User: What chemical problem does this site on the multidrug-efflux transporter 1 regulator from Collinsella pose for a binder?

Expert: The largely helical surface mixes positively charged arginines with small polar residues and nonpolar patches. A binder has to accommodate the charges and hydrogen-bonding groups while fitting closely around them.

User: The target sequence is: MTDSPTEHTEGLLRIGEVARLFNLSVGTLRHYEQMGLLDPAHIDPASGYRYYGSRQLSTLNTISHLRVLNLPLAQIREFVTTRDVDLMQRQLAQQQELIERKRRELERVSRKIDNRLALLHDALNTELDTICTIDAPELRCAVLRERVNPTDAYALEWQIRQLQKGQHETFVFLGNLGVGISAERLAAGDFDGYDEVFLLLDDTDEYLGDVETRPAARCLTISFRGTHGQAAPRYEQLLSYMREHGLTPAGPSREIALIDDIISDDPATYVTQITVPVTVLD

The starting 65-residue minibinder is: GADSIDDLTSAEFKKFSRDLKKFLIKYEGVDPDDVDDLVQDLIDDFKDDPDLFREEAELLDDLFN

This is the structural model for those sequences.
Amino acid sequence: MTDSPTEHTEGLLRIGEVARLFNLSVGTLRHYEQMGLLDPAHIDPASGYRYYGSRQLSTLNTISHLRVLNLPLAQIREFVTTRDVDLMQRQLAQQQELIERKRRELERVSRKIDNRLALLHDALNTELDTICTIDAPELRCAVLRERVNPTDAYALEWQIRQLQKGQHETFVFLGNLGVGISAERLAAGDFDGYDEVFLLLDDTDEYLGDVETRPAARCLTISFRGTHGQAAPRYEQLLSYMREHGLTPAGPSREIALIDDIISDDPATYVTQITVPVTVLD
Amino acid sequence: GADSIDDLTSAEFKKFSRDLKKFLIKYEGVDPDDVDDLVQDLIDDFKDDPDLFREEAELLDDLFN
């Protein structure tokens, strides 16, 4: 009688028993064999049955621990075959760096979602056509200073694309883009077109280009039904209010479409907000 | 149900093979170019050892149902 599994396999486990013990599929164990990560202790030449000993179970336990740390199987194989502590230190340091980069990316995305939810909440709950006084915090923004006419949709879209050009794909612009009119033109009652297109940035944004800081300021704000094309009467309301209360524009306006065609296919739901920093008129 | 891979209908065999392939690619990261050879090796193992088949089939059913 040729060699039997019992004679050469005393104290060894068959592949099915190892799979049950580690809660793995047999397919997983055969894949580890195929890539040279885990070789059986014995393969019966007649049946092809795979058998595993204590050395293989120890290796499999090591593989399991390193997989919890999200190391790629190729890196695990490199460590298991060399048992080089310096290699393991380098692999873990690289994984730590990758995890840290991913953590920062997720924090950025989470903050963008929070900002978007706040903008939608404000748009849905704000009293329209009512002037409010707010204290705006310090702002960081990217600005493209070019005159744009909002009735020329292609011109505005071109300017927005210039601000977005070359940025990371995870950089979310929704609800953070707007147009502005300079303080000088506001004071002169000139609302024909805009002096700038801007993108508001939070502290975690790494914008590729020039970034401006605008100081914390007392601002007037008004929200209204419509788009940029209906903004001029609201600028007139804001200026009248400023004259009545001894105020003057202290910087460019910030005009942002809070609800527009990105969110809704019904123009009757559109909401636009104008914010103007102000100071006391001497 | 089936006690052996040889007891599967054609439809049951196709489902089992698809689920096994999907598991190996998605959960174990097996290269799609290499997965068919591995699946065939496993099918041969399951023909020779019905207990292995039943356990793998149960695991795949739990995973995909």

How should I read the results?

Expert: All structures and binding effects here are computed, and none has been checked by experiment. Each variant is compared with the baseline, the best design so far. Replacements are always in the binder.

User: What happens with Y27R, D34E and L59V?

Expert: Predicted affinity is essentially unchanged, so the baseline stays. Binder positions 27 in helix 1 and 34 in helix 2 only graze target Arg67 and Gln34, respectively, before and after. In helix 3, Leu59 rests against target Ser25, which the shorter valine hardly reaches. Binder Glu56 also loses its hydrogen bond to that serine, at no evident net cost.

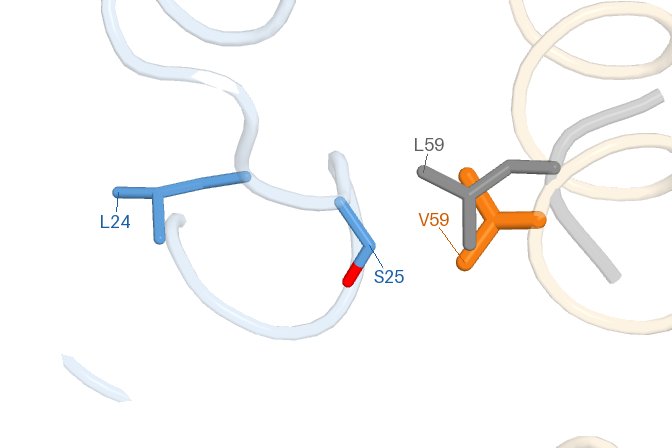
L59V beside target Leu24 and Ser25, with the old side chain gray, the new one orange and target residues blue. These views use one predicted model apiece and draw its polar contacts as dashes; the text counts only contacts that most of the models share.

User: What about V30M and E56M?

Expert: The modelled interaction gets weaker, and the pair is dropped. Binder Val30, in a loop, lies against target His31. Glu56, in helix 3, hydrogen-bonds to target Ser25 and the backbone of Val26, which methionine cannot do comparably. That may explain the decline, but the variant has no reliable placement to inspect.

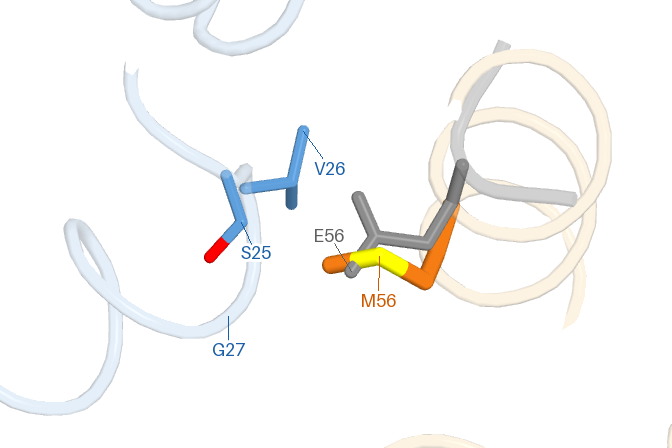
E56M near target Ser25, Val26 and Gly27.

User: How do L42R, E55D and E56I fare?

Expert: Predicted affinity is lower, the binding arrangement is uncertain, and none is kept. Binder Leu42 in helix 2 covers target Val26, Gly27 and Arg30, so arginine there could bring like charges together. In helix 3, aspartate shortens the acid that pairs with target Arg20, while isoleucine lacks Glu56's hydrogen-bonding group. Any of these could contribute.

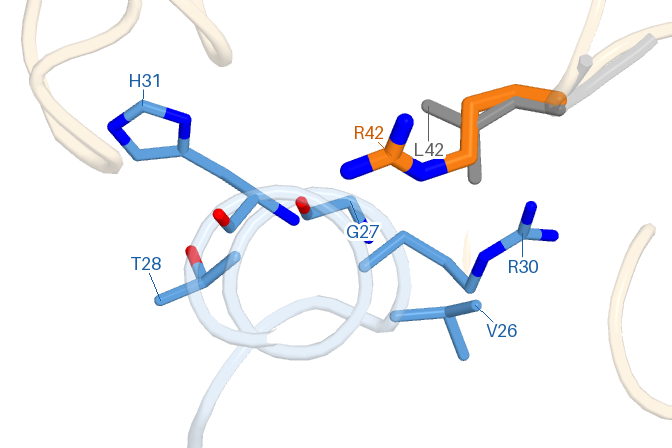
L42R laid onto the earlier design's pose, beside target Val26, Gly27 and Arg30.

User: And D49E with L52M?

Expert: The modelled interaction is about as strong as before, leaving the baseline in place. At binder loop position 49, glutamate preserves the salt bridge to target Arg14 and also touches Tyr49. In helix 3, Met52 extends leucine's contact with target Ile15 to Gly16 and Val26. Binder Leu38 reaches target Gln34, but binder Asp48 loses its backbone hydrogen bond with target Tyr49, so gains and losses may cancel.

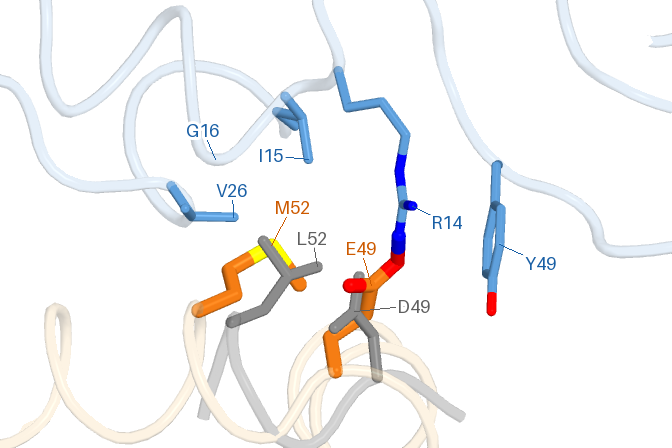
L52M and D49E among target Arg14, Ile15, Gly16, Val26 and Tyr49.

User: What do K26E, L38F and D45E do?

Expert: They leave predicted affinity roughly level and are not adopted. Binder position 26 in helix 1 has no lasting target contact either way. In helix 2, Phe38 adds target Gln34 to leucine's contacts with Arg30 and His31, and Glu45 retains aspartate's salt bridge to Arg30. Neighboring contacts shift, with no overall benefit.

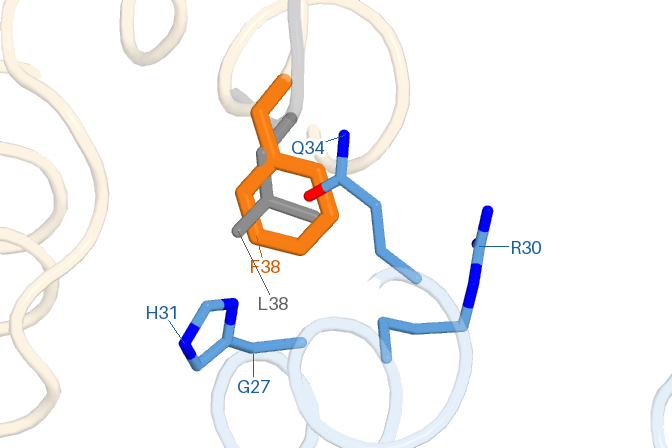
L38F beside target Arg30, His31 and Gln34.

User: What follows from S10P, L52A and D62R?

Expert: Predicted affinity is much higher, and this variant becomes the baseline. Binder position 10 in helix 1 still makes no steady contact. In helix 3, Ala52 touches target Val26 where leucine touched Ile15, and Arg62 brushes target Asn23, whereas aspartate had no regular partner. Binder Asp51 gains a salt bridge to target Arg20, while binder Phe46 and Glu55 reach target Val26 and Gly16, respectively. The small alanine may let helix 3 settle closer, although no replacement is isolated.

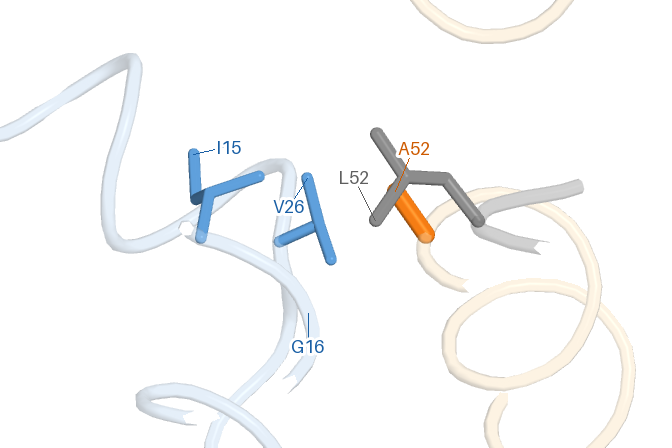
L52A near target Ile15, Gly16 and Val26.

User: How does L38Y with D51E compare?

Expert: The modelled interaction gets far weaker, so both are discarded. Tyrosine puts a ring and hydroxyl where binder Leu38 meets target Arg30 and His31, and glutamate lengthens the helix 3 acid paired with target Arg20. Either might disturb the fit, but the complex is too uncertain to show how.

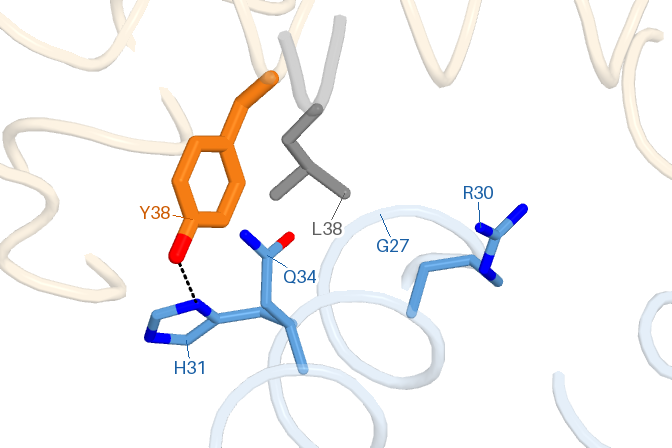
L38Y near target Arg30, His31 and Gln34.

User: What about D45Y and E56M?

Expert: Predicted affinity is much lower, with no dependable pose, and the baseline stands. Binder Asp45 pairs with target Arg30, while Glu56 now hydrogen-bonds to target Ser25 and the backbone of Val26 and Gly27. Carboxylates suit both settings, so removing them plausibly explains the loss.

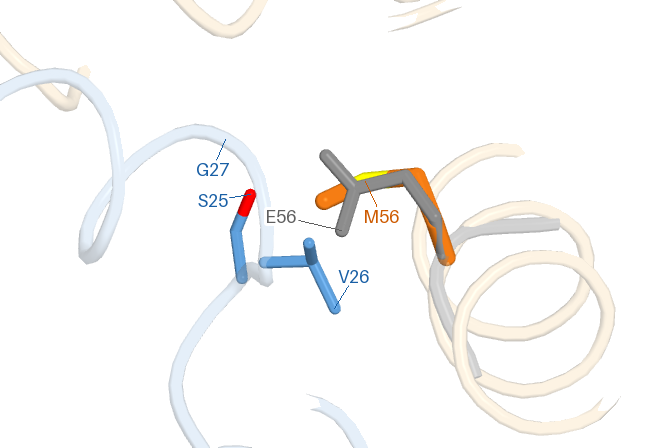
E56M laid onto the earlier design's pose, beside target Ser25, Val26 and Gly27.

User: And F23M with D45P?

Expert: This pair greatly weakens the modelled interaction and is set aside. Methionine replaces the helix 1 ring resting on target Ser25. Proline removes the charge facing target Arg30 and could distort binder helix 2. These remain inferences, because no clear binding mode emerges.

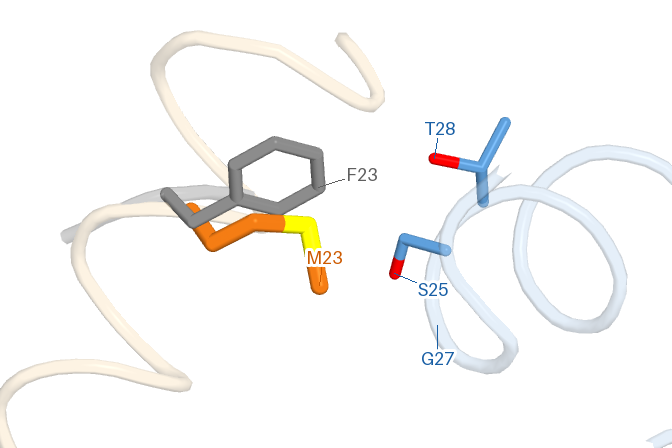
F23M laid onto the earlier design's pose, near target Ser25, Gly27 and Thr28.

User: What is the effect of E28M and L38A?

Expert: Predicted affinity is far lower, and neither is retained. Binder Glu28 in helix 1 hydrogen-bonds to target Thr28 and forms a salt bridge with Arg67, roles methionine cannot fill. Alanine at binder position 38 offers little to cover target Arg30 and His31. The variant's position is unresolved, and either loss could matter.

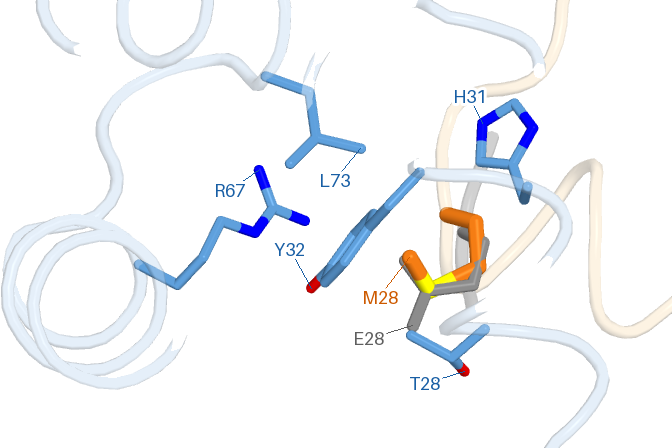
E28M near target Thr28, His31 and Arg67.

User: How about E55Q and E56Y?

Expert: The modelled interaction becomes much weaker, so the baseline holds. Glutamine neutralizes the binder's charge facing target Arg20. Tyrosine puts a bulky ring where binder Glu56 meets target Ser25 and the adjoining backbone. Without a trustworthy pose the cause is open, though every variant so far that replaces Glu56 has declined.

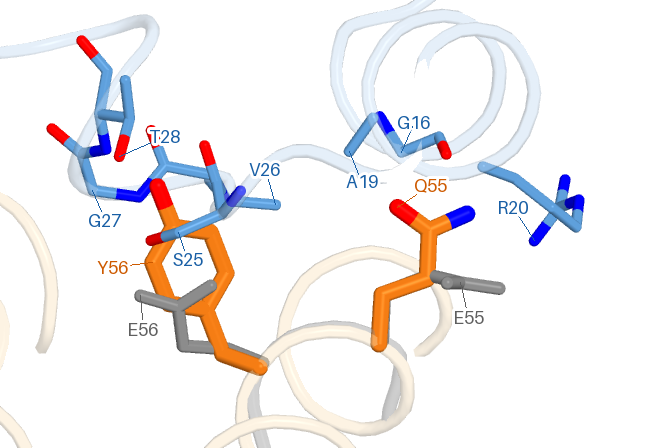
E56Y and E55Q laid onto the earlier design's pose, near target Arg20, Ser25, Val26 and Gly27.

User: What do D41M and D48H give?

Expert: They give much lower predicted affinity and are not carried forward. In binder helix 2, Asp41 only skims target Arg30, and methionine skims Arg30 and Gln34. His48 keeps the backbone hydrogen bond with target Tyr49. Binder Asp51 loses its salt bridge to target Arg20, and two acids disappear near an arginine-rich surface, but the contacts do not fully explain so large a drop.

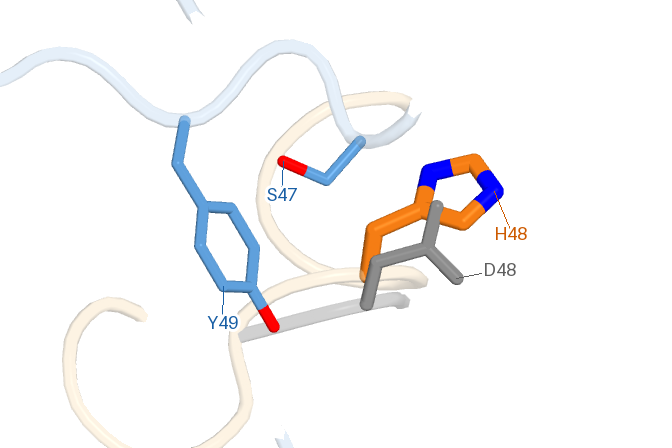
D48H beside target Ser47 and Tyr49.

User: And D41M with L59F?

Expert: The modelled interaction gets stronger, making this the new baseline. Binder Met41 now lies against target Arg30 and Gln34, although binder Leu38 loses touch with Arg30. Phe59 spans target Leu24 and Ser25, where leucine met only the serine. Broader packing may account for the gain. Since D41M appears in both outcomes, its own contribution is unclear.

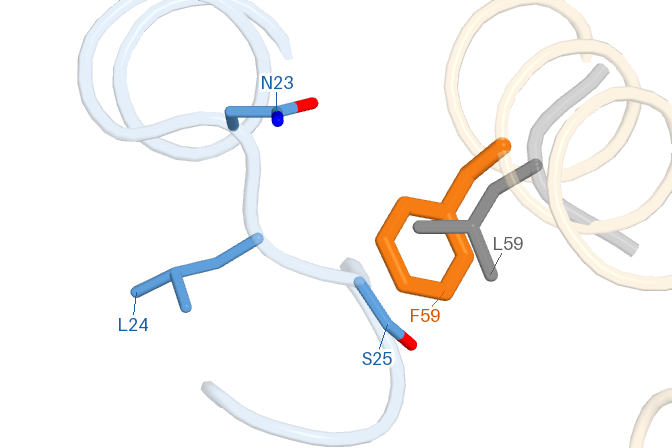
L59F beside target Asn23, Leu24 and Ser25.

User: What happens with D49N and D51E?

Expert: Predicted affinity is lower, and the pair is rejected. Neutral Asn49 in the binder still touches target Tyr49 but loses the salt bridge to Arg14. Binder Glu51 pairs with Arg14 instead of Arg20 and comes close to the target's negative Glu17. Lost charge pairing and added repulsion are plausible causes.

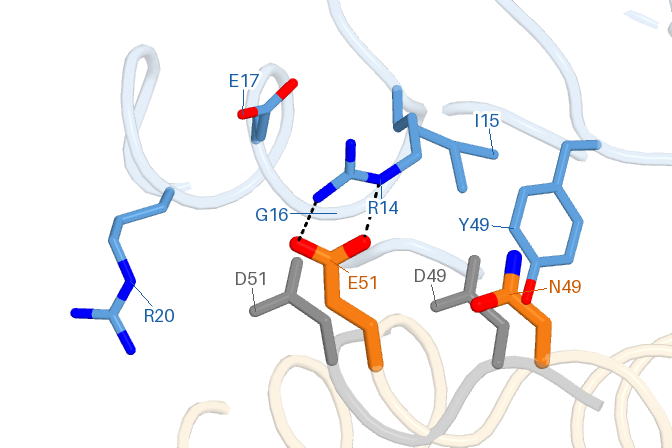
D51E and D49N among target Arg14, Glu17, Arg20 and Tyr49.

User: What about F23I and E55R?

Expert: The modelled interaction weakens sharply, and the baseline remains. Binder Ile23 only grazes target Ser25 and Thr28, where phenylalanine sat against the serine. Binder Arg55 hydrogen-bonds to the backbone of target Ala19 and Leu24, but trades the salt bridge with Arg20 for neighboring positive charges. Repulsion and poorer packing may outweigh the new bonds.

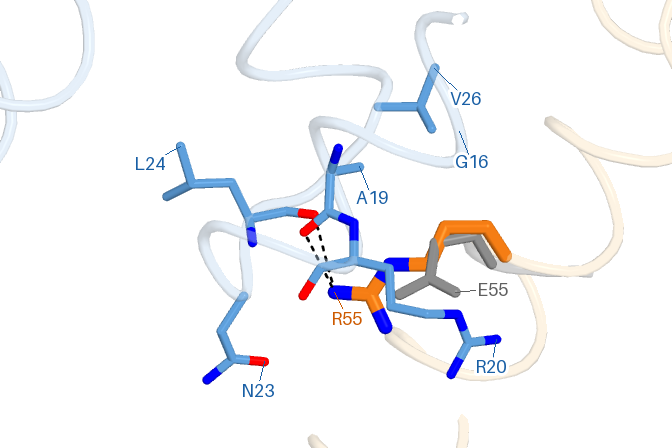
E55R near target Ala19, Arg20 and Leu24.

User: How do L38F and E55A fare?

Expert: Predicted affinity is higher, and both are kept. Binder Phe38 covers target Arg30, His31 and Gln34, whereas leucine in this baseline meets only His31. Ala55 gives up its salt bridge but nestles against target Gly16 and Arg20, with binder Asp51 still supplying Arg20's countercharge. Binder Tyr27 gains a backbone hydrogen bond with target Arg67, and Phe59 reaches target Asn23. L38F belonged to a neutral variant earlier, so the benefit may depend on alanine or the changed surroundings.

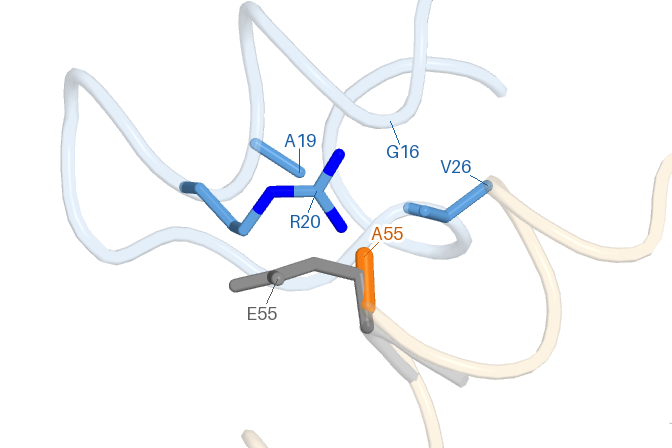
E55A beside target Gly16, Ala19, Arg20 and Val26.

User: Which design is best overall?

Expert: This last variant, carrying S10P, L38F, D41M, L52A, E55A, L59F and D62R. Its modelled interface is well defined, and its predicted affinity is much higher than the starting design's.

Its sequence is: GADSIDDLTPAEFKKFSRDLKKFLIKYEGVDPDDVDDFVQMLIDDFKDDPDAFRAEAEFLDRLFN

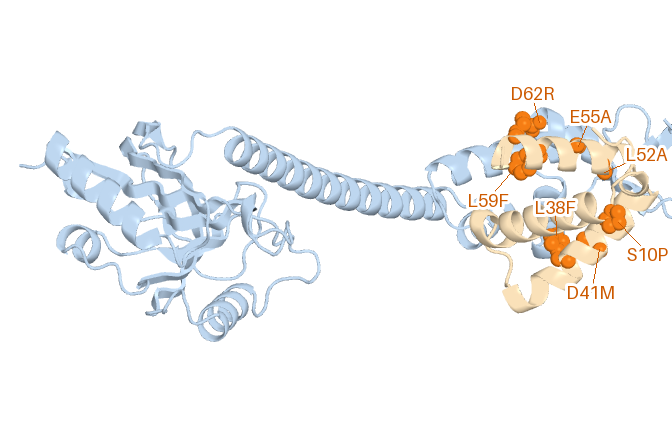
The final complex, with the target pale blue, the binder pale orange and side chains that differ from the start as orange spheres.

User: What does this target want from a binder?

Expert: The predictions favor acids facing the target's arginines: binder Glu28 for Arg67, Asp45 for Arg30, Asp49 for Arg14 and Asp51 for Arg20. Glutamate appears tolerable at binder positions 45 and 49. They also favor keeping binder Glu56, which hydrogen-bonds to target Ser25 and the backbone beyond it.

Between these polar contacts, the predictions favor nonpolar packing: binder Phe23 and Phe59 around target Ser25, Phe38, Met41 and Leu42 around target Arg30, and Phe46 against target Val26. Small side chains appear to suit binder positions 52 and 55.

They argue against arginine at binder positions 42 and 55, glutamate at 51, tyrosine or alanine at 38, and giving up Phe23 or the acids at 28, 45, 48, 49 and 56. Because replacements always come in groups, each single-position preference remains an inference.